A protein surface made of exposed strands and oily side chains poses a double problem for a binder: the backbone needs hydrogen-bond partners, and the side chains need shelter from water. Our target, a cyanobacterial ABC transporter domain-containing protein, offers such a site. All structures and binding effects here are computed, not measured, and may be mistaken.

Target sequence: MTVDGVNLQQYHVESWCQQMGVVSQDTFIFNQPIFDNIRYGKPEATETEVMEAAKEAQAHAFIAALPQGYQTIVGERGYRLSGGQRQRLALARAILKQPEVLILDEATSALDSYSERLVQQALAMFQQNRTVLVVAHRLSTITGADQILVLEEGEIVERGTHRELLSRGERYAHYWQLQAQEGMAVNWN

Starting minibinder: QRKRIVFLPDLSNPKLSKKTSKAAIRSYFRALIKFLENGKGPLALDSEEDVDEFIEKFEKFLKAQ

Structure prediction before any mutation:
């Protein structure tokens, strides 16, 4: 059985698209077993490889707790996953693919603190030693970037590292100061 | 070399000066994916020249939307 993302990647076997992974909570979950949903990342993957990817994604524990485990049918007409479970399932799919370039959507969702922590833990591990393109606002992601692109109404209005943008004292620095007024200050200069 | 490039969307909106909205983040994420799927340039972000070329092409794409 084929999926749109897999078909596109097969179409570009030697292209850079094959080397890309996308992680989003809006990732489509098919009406199929969890095992098969993860295996879309690597259709030839063994059961062991699928389980290891799920462990790295922090998904194995909740899957193993389900009455039918990895054979549990999910998706709109199957067992309903929480937002955090969906996100970890999508992450397992991406981990199994082993991409060189990772594209992340850090959009916040209504996750409980526990689910968010598991997702961030798995993402932190997965990002190591990869090129990462992140659409985000989390402070740890922003401060560690090699390049920050400040976007305003479809334009890039500033670019640079965290320290460079702070020293410029313009839009990024103003945003950062407002964040300090709203939250913990340990991540300032 | 592994590069981390962060897109920080929509700082012009006063509500976003405190918290980036989901809609703004999703919009830029979709635009980034659409740009990459159009496959017009390499995504070899190994040098400053590669990064500069990528950024220039993406900015043109955003303005054309």
């Amino acid at each position: 059985m084929t999926v749109d993302g897999v078909n596109l990647q097969q179409y570009h076997v030697e292209s850079w698209c094959q080397q890309m992974g996308v992680v989003s909570q809006d990732t489509f979950i098919f009406n199929q077993p969890i095992f098969d949903n993860i295996r879309y990342g690597k259709p030839e993957a063994t059961e062991t490889e699928v389980m290891e990817a799920a462990k790295e994604a922090q998904a194995h524990a909740f899957i193993a707790a389900l009455p039918q485990g990895y054979q549990t049918i999910v998706g709109e007409r199957g067992y309903r996953l929480s937002g955090g479970q969906r996100q970890r399932l999508a992450l397992a799919r991406a981990i199994l693919k082993q991409p060189e370039v990772l594209i992340l959507d850090e959009a916040t969702s209504a996750l409980d603190s526990y689910s968010e922590r598991l997702v961030q833990q798995a993402l932190a591990m997965f990002q190591q030693n990869r090129t990462v393109l992140v659409v985000a606002h989390r402070l740890s992601t922003i401060t560690g970037a090699d390049q920050i692109l400040v976007l305003e109404e479809g334009e890039i209005v500033e670019r640079g590292t965290h320290r460079e943008l702070l020293s410029r004292g313009e839009r990024y620095a103003h945003y950062w100061q407002l964040q300090a007024q709203e939250g913990m200050a340990v991540n300032w200069n | 070399q592994r590069k981390r490039i962060v897109f920080l969307p929509d700082l012009s909106n006063p509500k976003l000066s405190k918290k980036t909205s989901k809609a703004a983040i999703r919009s830029y994420f979709r635009a980034l994916i659409k740009f990459l799927e159009n496959g017009k340039g390499p995504l070899a972000l190994d040098s400053e020249e590669d990064v500069d070329e990528f950024i220039e092409k993406f900015e043109k794409f955003l303005k054309a939307q």

The 65-residue binder lays one strand between two target strands, with two helices packed alongside. Each step edits the binder and is compared with the reference, the best design so far.

## Step 1: Leu11, Leu32, Lys63

What happens on changing leucine 11 to phenylalanine, leucine 32 to glutamine and lysine 63 to asparagine?

Prediction: The variant comes out far behind, with no reliable placement on the target. In the reference, Leu11 rests against target Val150 and Tyr175, Leu32 covers target Leu133, and Lys63 only grazes the target. A polar glutamine may suit that oily leucine poorly, but the edits cannot be separated.

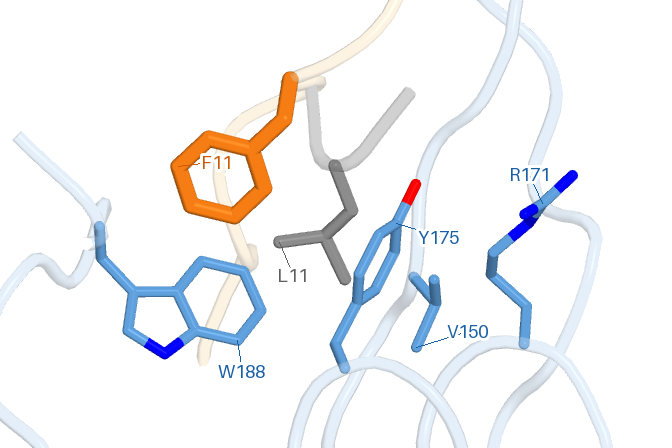
Leucine 11 to phenylalanine near target Val150 and Tyr175, with the old side chain gray, the new orange and target residues blue. Only one of the repeated predictions is pictured each time, with dashes for its possible hydrogen bonds; only those that persist from model to model count as bonds in the text.

## Step 2: Phe7

How does phenylalanine 7 to alanine fare?

Prediction: Computed affinity falls sharply, and no convincing complex forms. From the binder's strand, Phe7 reaches target Leu133, Val135, Leu149 and Leu151. Alanine's methyl group probably leaves a hollow among them.

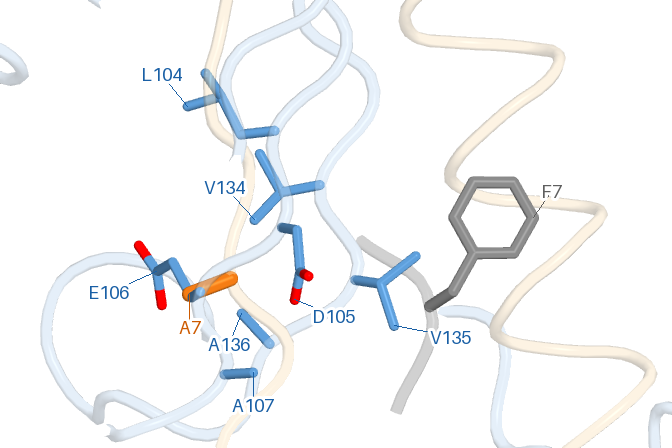
Phenylalanine 7 to alanine, overlaid on the reference pose near target Val134, Val135 and Ala136.

## Step 3: Phe54

What about phenylalanine 54 to tyrosine?

Prediction: This is expected to hurt badly, leaving the binding geometry uncertain. Phe54, in the second helix, lies against target Leu133. Tyrosine adds just a hydroxyl, but burying one without a hydrogen-bond partner is costly, which may be the trouble here.

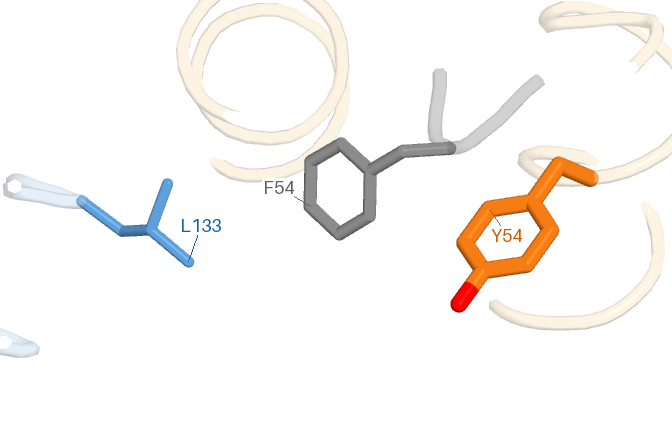
Phenylalanine 54 to tyrosine, overlaid on the reference pose beside target Leu133.

## Step 4: Ile5

What does isoleucine 5 to leucine do?

Prediction: It comes out ahead and becomes the reference. Leu5 keeps the strand's backbone hydrogen bonds to target Val132 and Val134, and its packing against target Leu133 and Gln147, while losing touch with target Leu149. These contacts do not explain the gain; perhaps leucine's branching fits more comfortably.

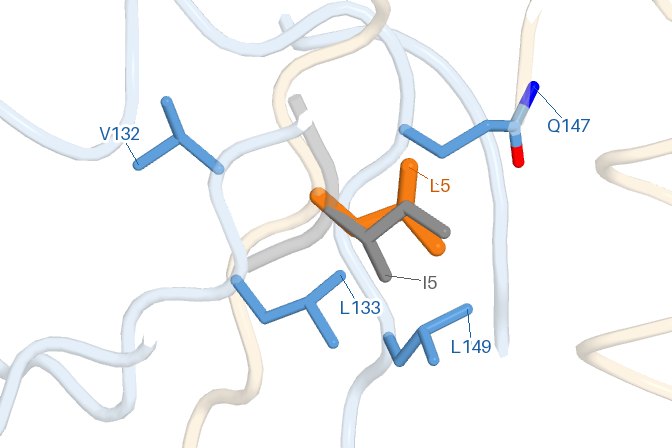
Isoleucine 5 to leucine among target Val132, Leu133, Gln147 and Leu149.

## Step 5: Lys3, Leu43, Ile55

What follows from lysine 3 to arginine, leucine 43 to histidine and isoleucine 55 to valine?

Prediction: Modelled affinity drops steeply, and the binder finds no dependable position. In the reference, Lys3 lies against target Asp146, Leu43 against target Trp16 and Gln19, and Ile55 against target Leu149 and Arg159. Making the loop's leucine polar could weaken its packing, though no edit is tested alone.

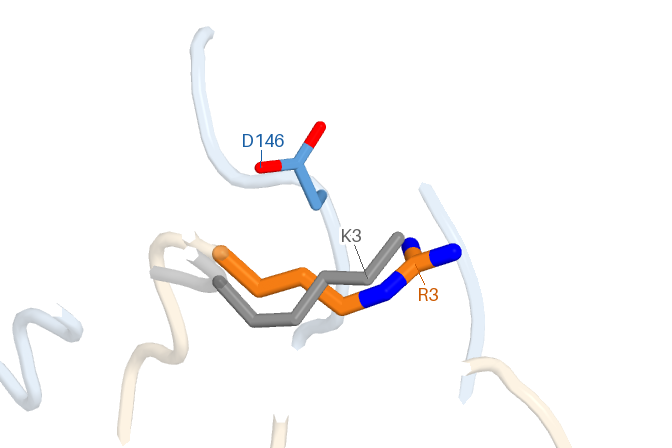
Lysine 3 to arginine beside target Asp146.

## Step 6: Asp10, Ser21, Ile55

How do aspartate 10 to isoleucine, serine 21 to arginine and isoleucine 55 to valine work together?

Prediction: Computed affinity rises, and all three edits enter the reference. Asp10, just past the strand, offered only a backbone hydrogen bond to target Leu151. Ile10 keeps it and also nestles against target Val150, Glu152, Arg171 and Tyr175. Arg21 merely brushes the target, and Val55 preserves isoleucine's contacts.

Elsewhere, binder Ser12 and Tyr28 gain hydrogen bonds to target Glu153, while binder Leu11 leaves target Tyr175. The new hydrophobic packing at position 10 is a plausible cause, but the credit belongs to the set.

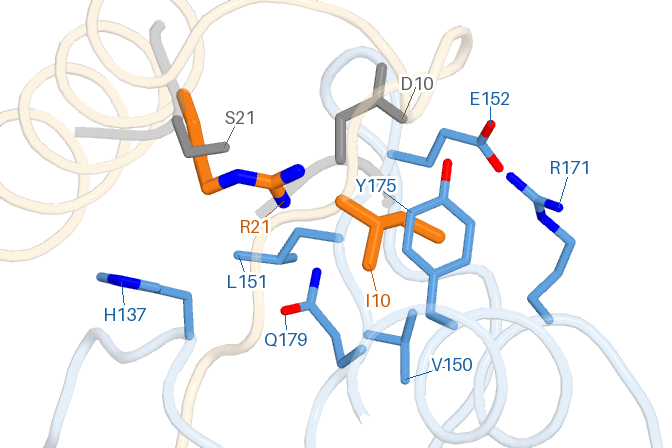
Aspartate 10 to isoleucine and serine 21 to arginine, with target His137, Val150, Glu152, Arg171, Tyr175 and Gln179.

## Step 7: Arg4, Leu8, Leu11

What comes of arginine 4 to methionine, leucine 8 to proline and leucine 11 to serine?

Prediction: The design falls far behind, without a credible docked structure. Arg4 and Leu8 both pair with the target's backbone, whereas Leu11 now hardly reaches the target. Leu8 also sits among target His137, Ile142, Ile148, Val150 and Tyr172. Proline lacks the backbone NH needed for strand pairing, making it one likely contributor.

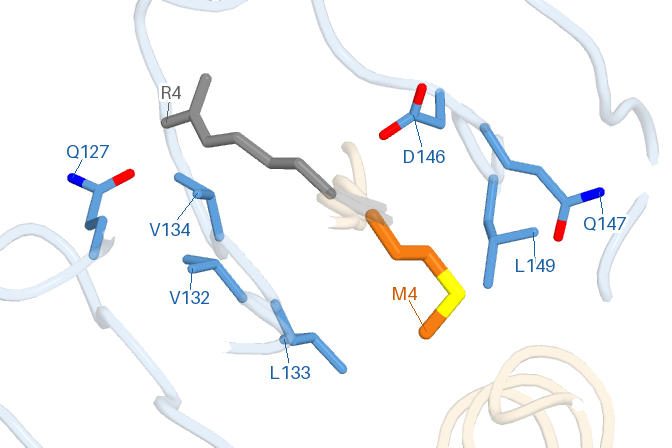
Arginine 4 to methionine near target Val132, Asp146 and Gln147.

## Step 8: Arg4

And arginine 4 to methionine alone?

Prediction: Expected affinity falls a long way, and the binder shifts. Met4 retains the backbone bonds to target Asp146 and Gln147, still touches target Val132 and adds target Val134. However, binder Arg2 loses its salt bridge to target Glu100, and binder Ile10 parts from target Glu152 and Arg171. Arginine may help position the whole strand, though its own contacts do not show how.

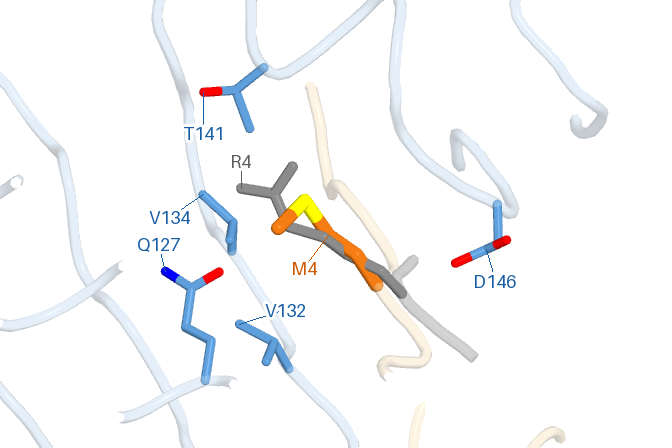
Arginine 4 to methionine with target Val132, Val134 and Asp146.

## Step 9: Ile33

What is the effect of isoleucine 33 to threonine?

Prediction: It is expected to hurt considerably. Ile33, in the first helix, packs against target Val22, whereas the smaller, polar threonine only skims target Trp16. The binder moves, pulling its Pro9 off target Val135 and its Ile10 off target Glu152 and Arg171. This helix contact seems to steady distant parts of the interface.

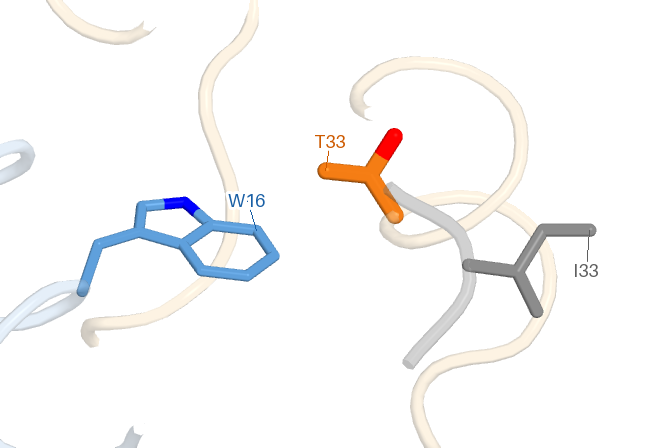
Isoleucine 33 to threonine near target Trp16, with the old binder overlaid on the new pose.

## Step 10: Phe7, Phe29, Leu43

How about phenylalanine 7 to tryptophan, phenylalanine 29 to tyrosine and leucine 43 to alanine?

Prediction: The variant trails by a wide margin, its placement unresolved. Phe7 occupies its hydrophobic pocket, Phe29 spans a patch including target Val22, Ile103, Leu104 and Val135, and Leu43 now meets target Val101. Crowding, a buried hydroxyl or lost packing could each be responsible.

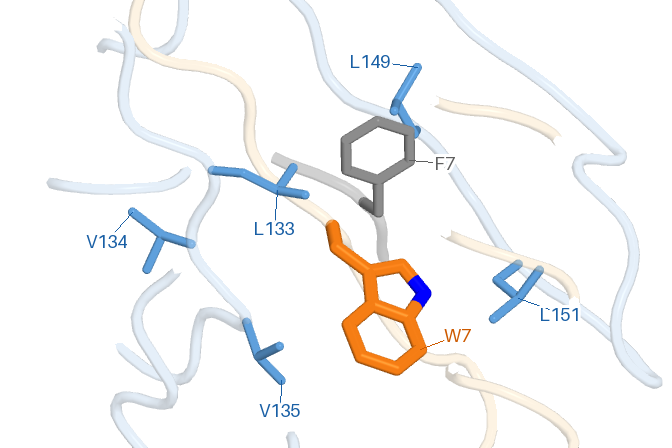
Phenylalanine 7 to tryptophan among target Leu133, Val135, Leu149 and Leu151.

## Step 11: Glu37, Val55, Glu59

What happens with glutamate 37 to aspartate, valine 55 to tyrosine and glutamate 59 to tyrosine?

Prediction: Computed affinity plunges, and no trustworthy arrangement emerges. Glu37 touches target Cys17, while Val55 and Glu59 hold the second helix against target Leu149 and Ile156, respectively. Two bulky rings might push that helix away, though the shortened acid could matter too.

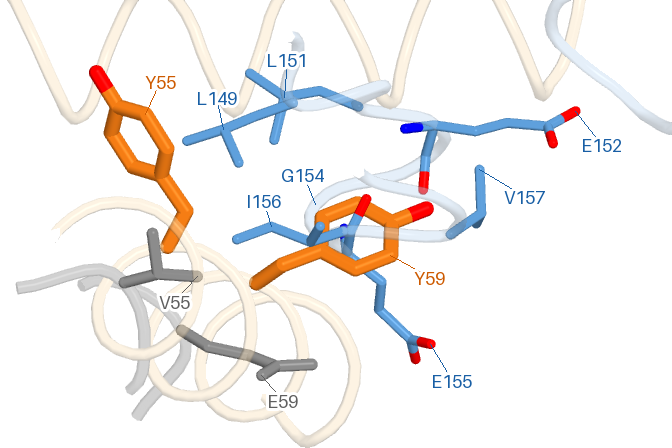
Valine 55 and glutamate 59 to tyrosine, overlaid on the reference pose near target Leu149, Leu151 and Ile156.

## Step 12: Asn13, Leu45, Glu59

Where do asparagine 13 to histidine, leucine 45 to histidine and glutamate 59 to aspartate lead?

Prediction: This design lands far behind and has no well-defined bound position. Asn13 makes no lasting target contact, but Leu45 packs against target Thr131 and hydrogen-bonds to it through its own backbone. Histidine may disturb that fit, and Asp59 may fall short of target Ile156.

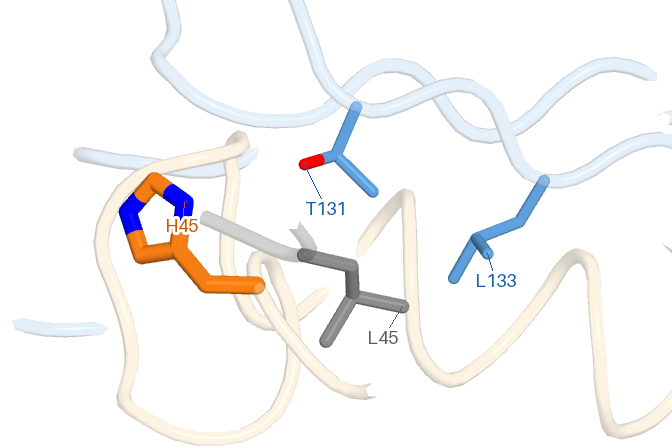
Leucine 45 to histidine, overlaid on the reference pose near target Thr131 and Leu133.

## Step 13: Arg4

What does arginine 4 to valine bring?

Prediction: Modelled affinity falls heavily, with no secure docking. Valine generally suits strands, and Arg4's bonds to target Asp146 and Gln147 use its backbone, so the contacts offer little explanation. Since methionine also fares poorly, arginine's charge or polar tip may matter.

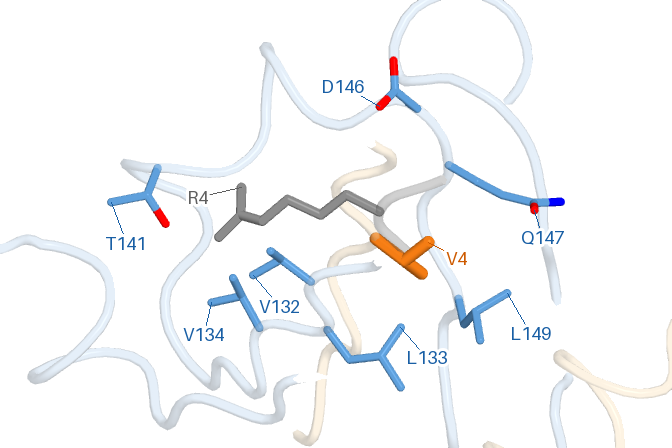
Arginine 4 to valine near target Val132, Asp146 and Gln147.

## Step 14: Arg21, Phe29, Phe58

What results from arginine 21 to methionine, phenylalanine 29 to methionine and phenylalanine 58 to proline?

Prediction: Together they are expected to hurt greatly, and the complex becomes doubtful. Arg21 and Phe58 scarcely contact the target, but proline could break the second helix. Flexible methionine may also cover the patch around target Ile103 less well than Phe29's flat ring.

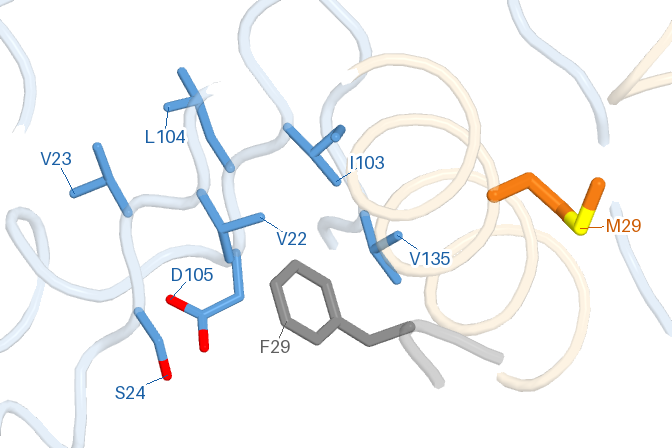
Phenylalanine 29 to methionine, overlaid on the reference pose near target Val22, Ile103 and Val135.

## Step 15: Glu48

How does glutamate 48 to aspartate compare?

Prediction: Expected affinity stays about level, and the reference stands. The charge at this second-helix position is conserved, and neither residue makes a sustained contact with the target.

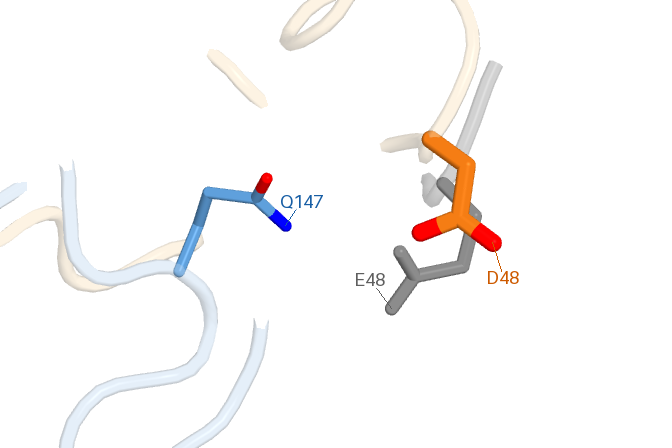
Glutamate 48 to aspartate, with target Gln147.

## What this target wants

The best design comes from step 6. It carries Leu5, Ile10, Arg21 and Val55, and comes out ahead of the start with a confidently predicted interface.

Final sequence: QRKRLVFLPILSNPKLSKKTRKAAIRSYFRALIKFLENGKGPLALDSEEDVDEFVEKFEKFLKAQ

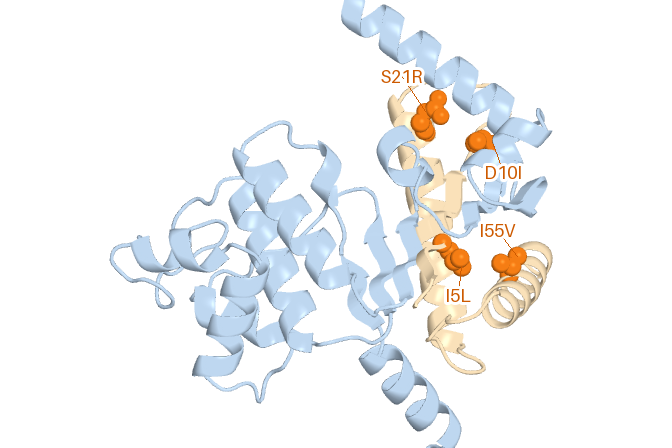
The final complex, target pale blue and binder pale orange, with side chains that differ from the start as orange spheres.

The predictions favor an unbroken binder strand, roughly positions 3 to 10, paired on both sides with the target's backbone. Along it they favor arginine at 4, leucine over isoleucine at 5 and phenylalanine at 7. Leucine at 8 and isoleucine at 10 add hydrophobic packing, though neither is tested alone.

On the binder's helices, the predictions favor nonpolar side chains over the target's oily strands: Ile33 against target Val22, Phe54 against target Leu133 and, less certainly, Phe29 and Leu32 alongside.

They argue against hollowing out position 7, adding hydroxyls at 33 or 54, and swapping Arg4 for a hydrophobic residue. Combined edits also suggest avoiding prolines within the strand or second helix, and larger rings where the binder already fits closely.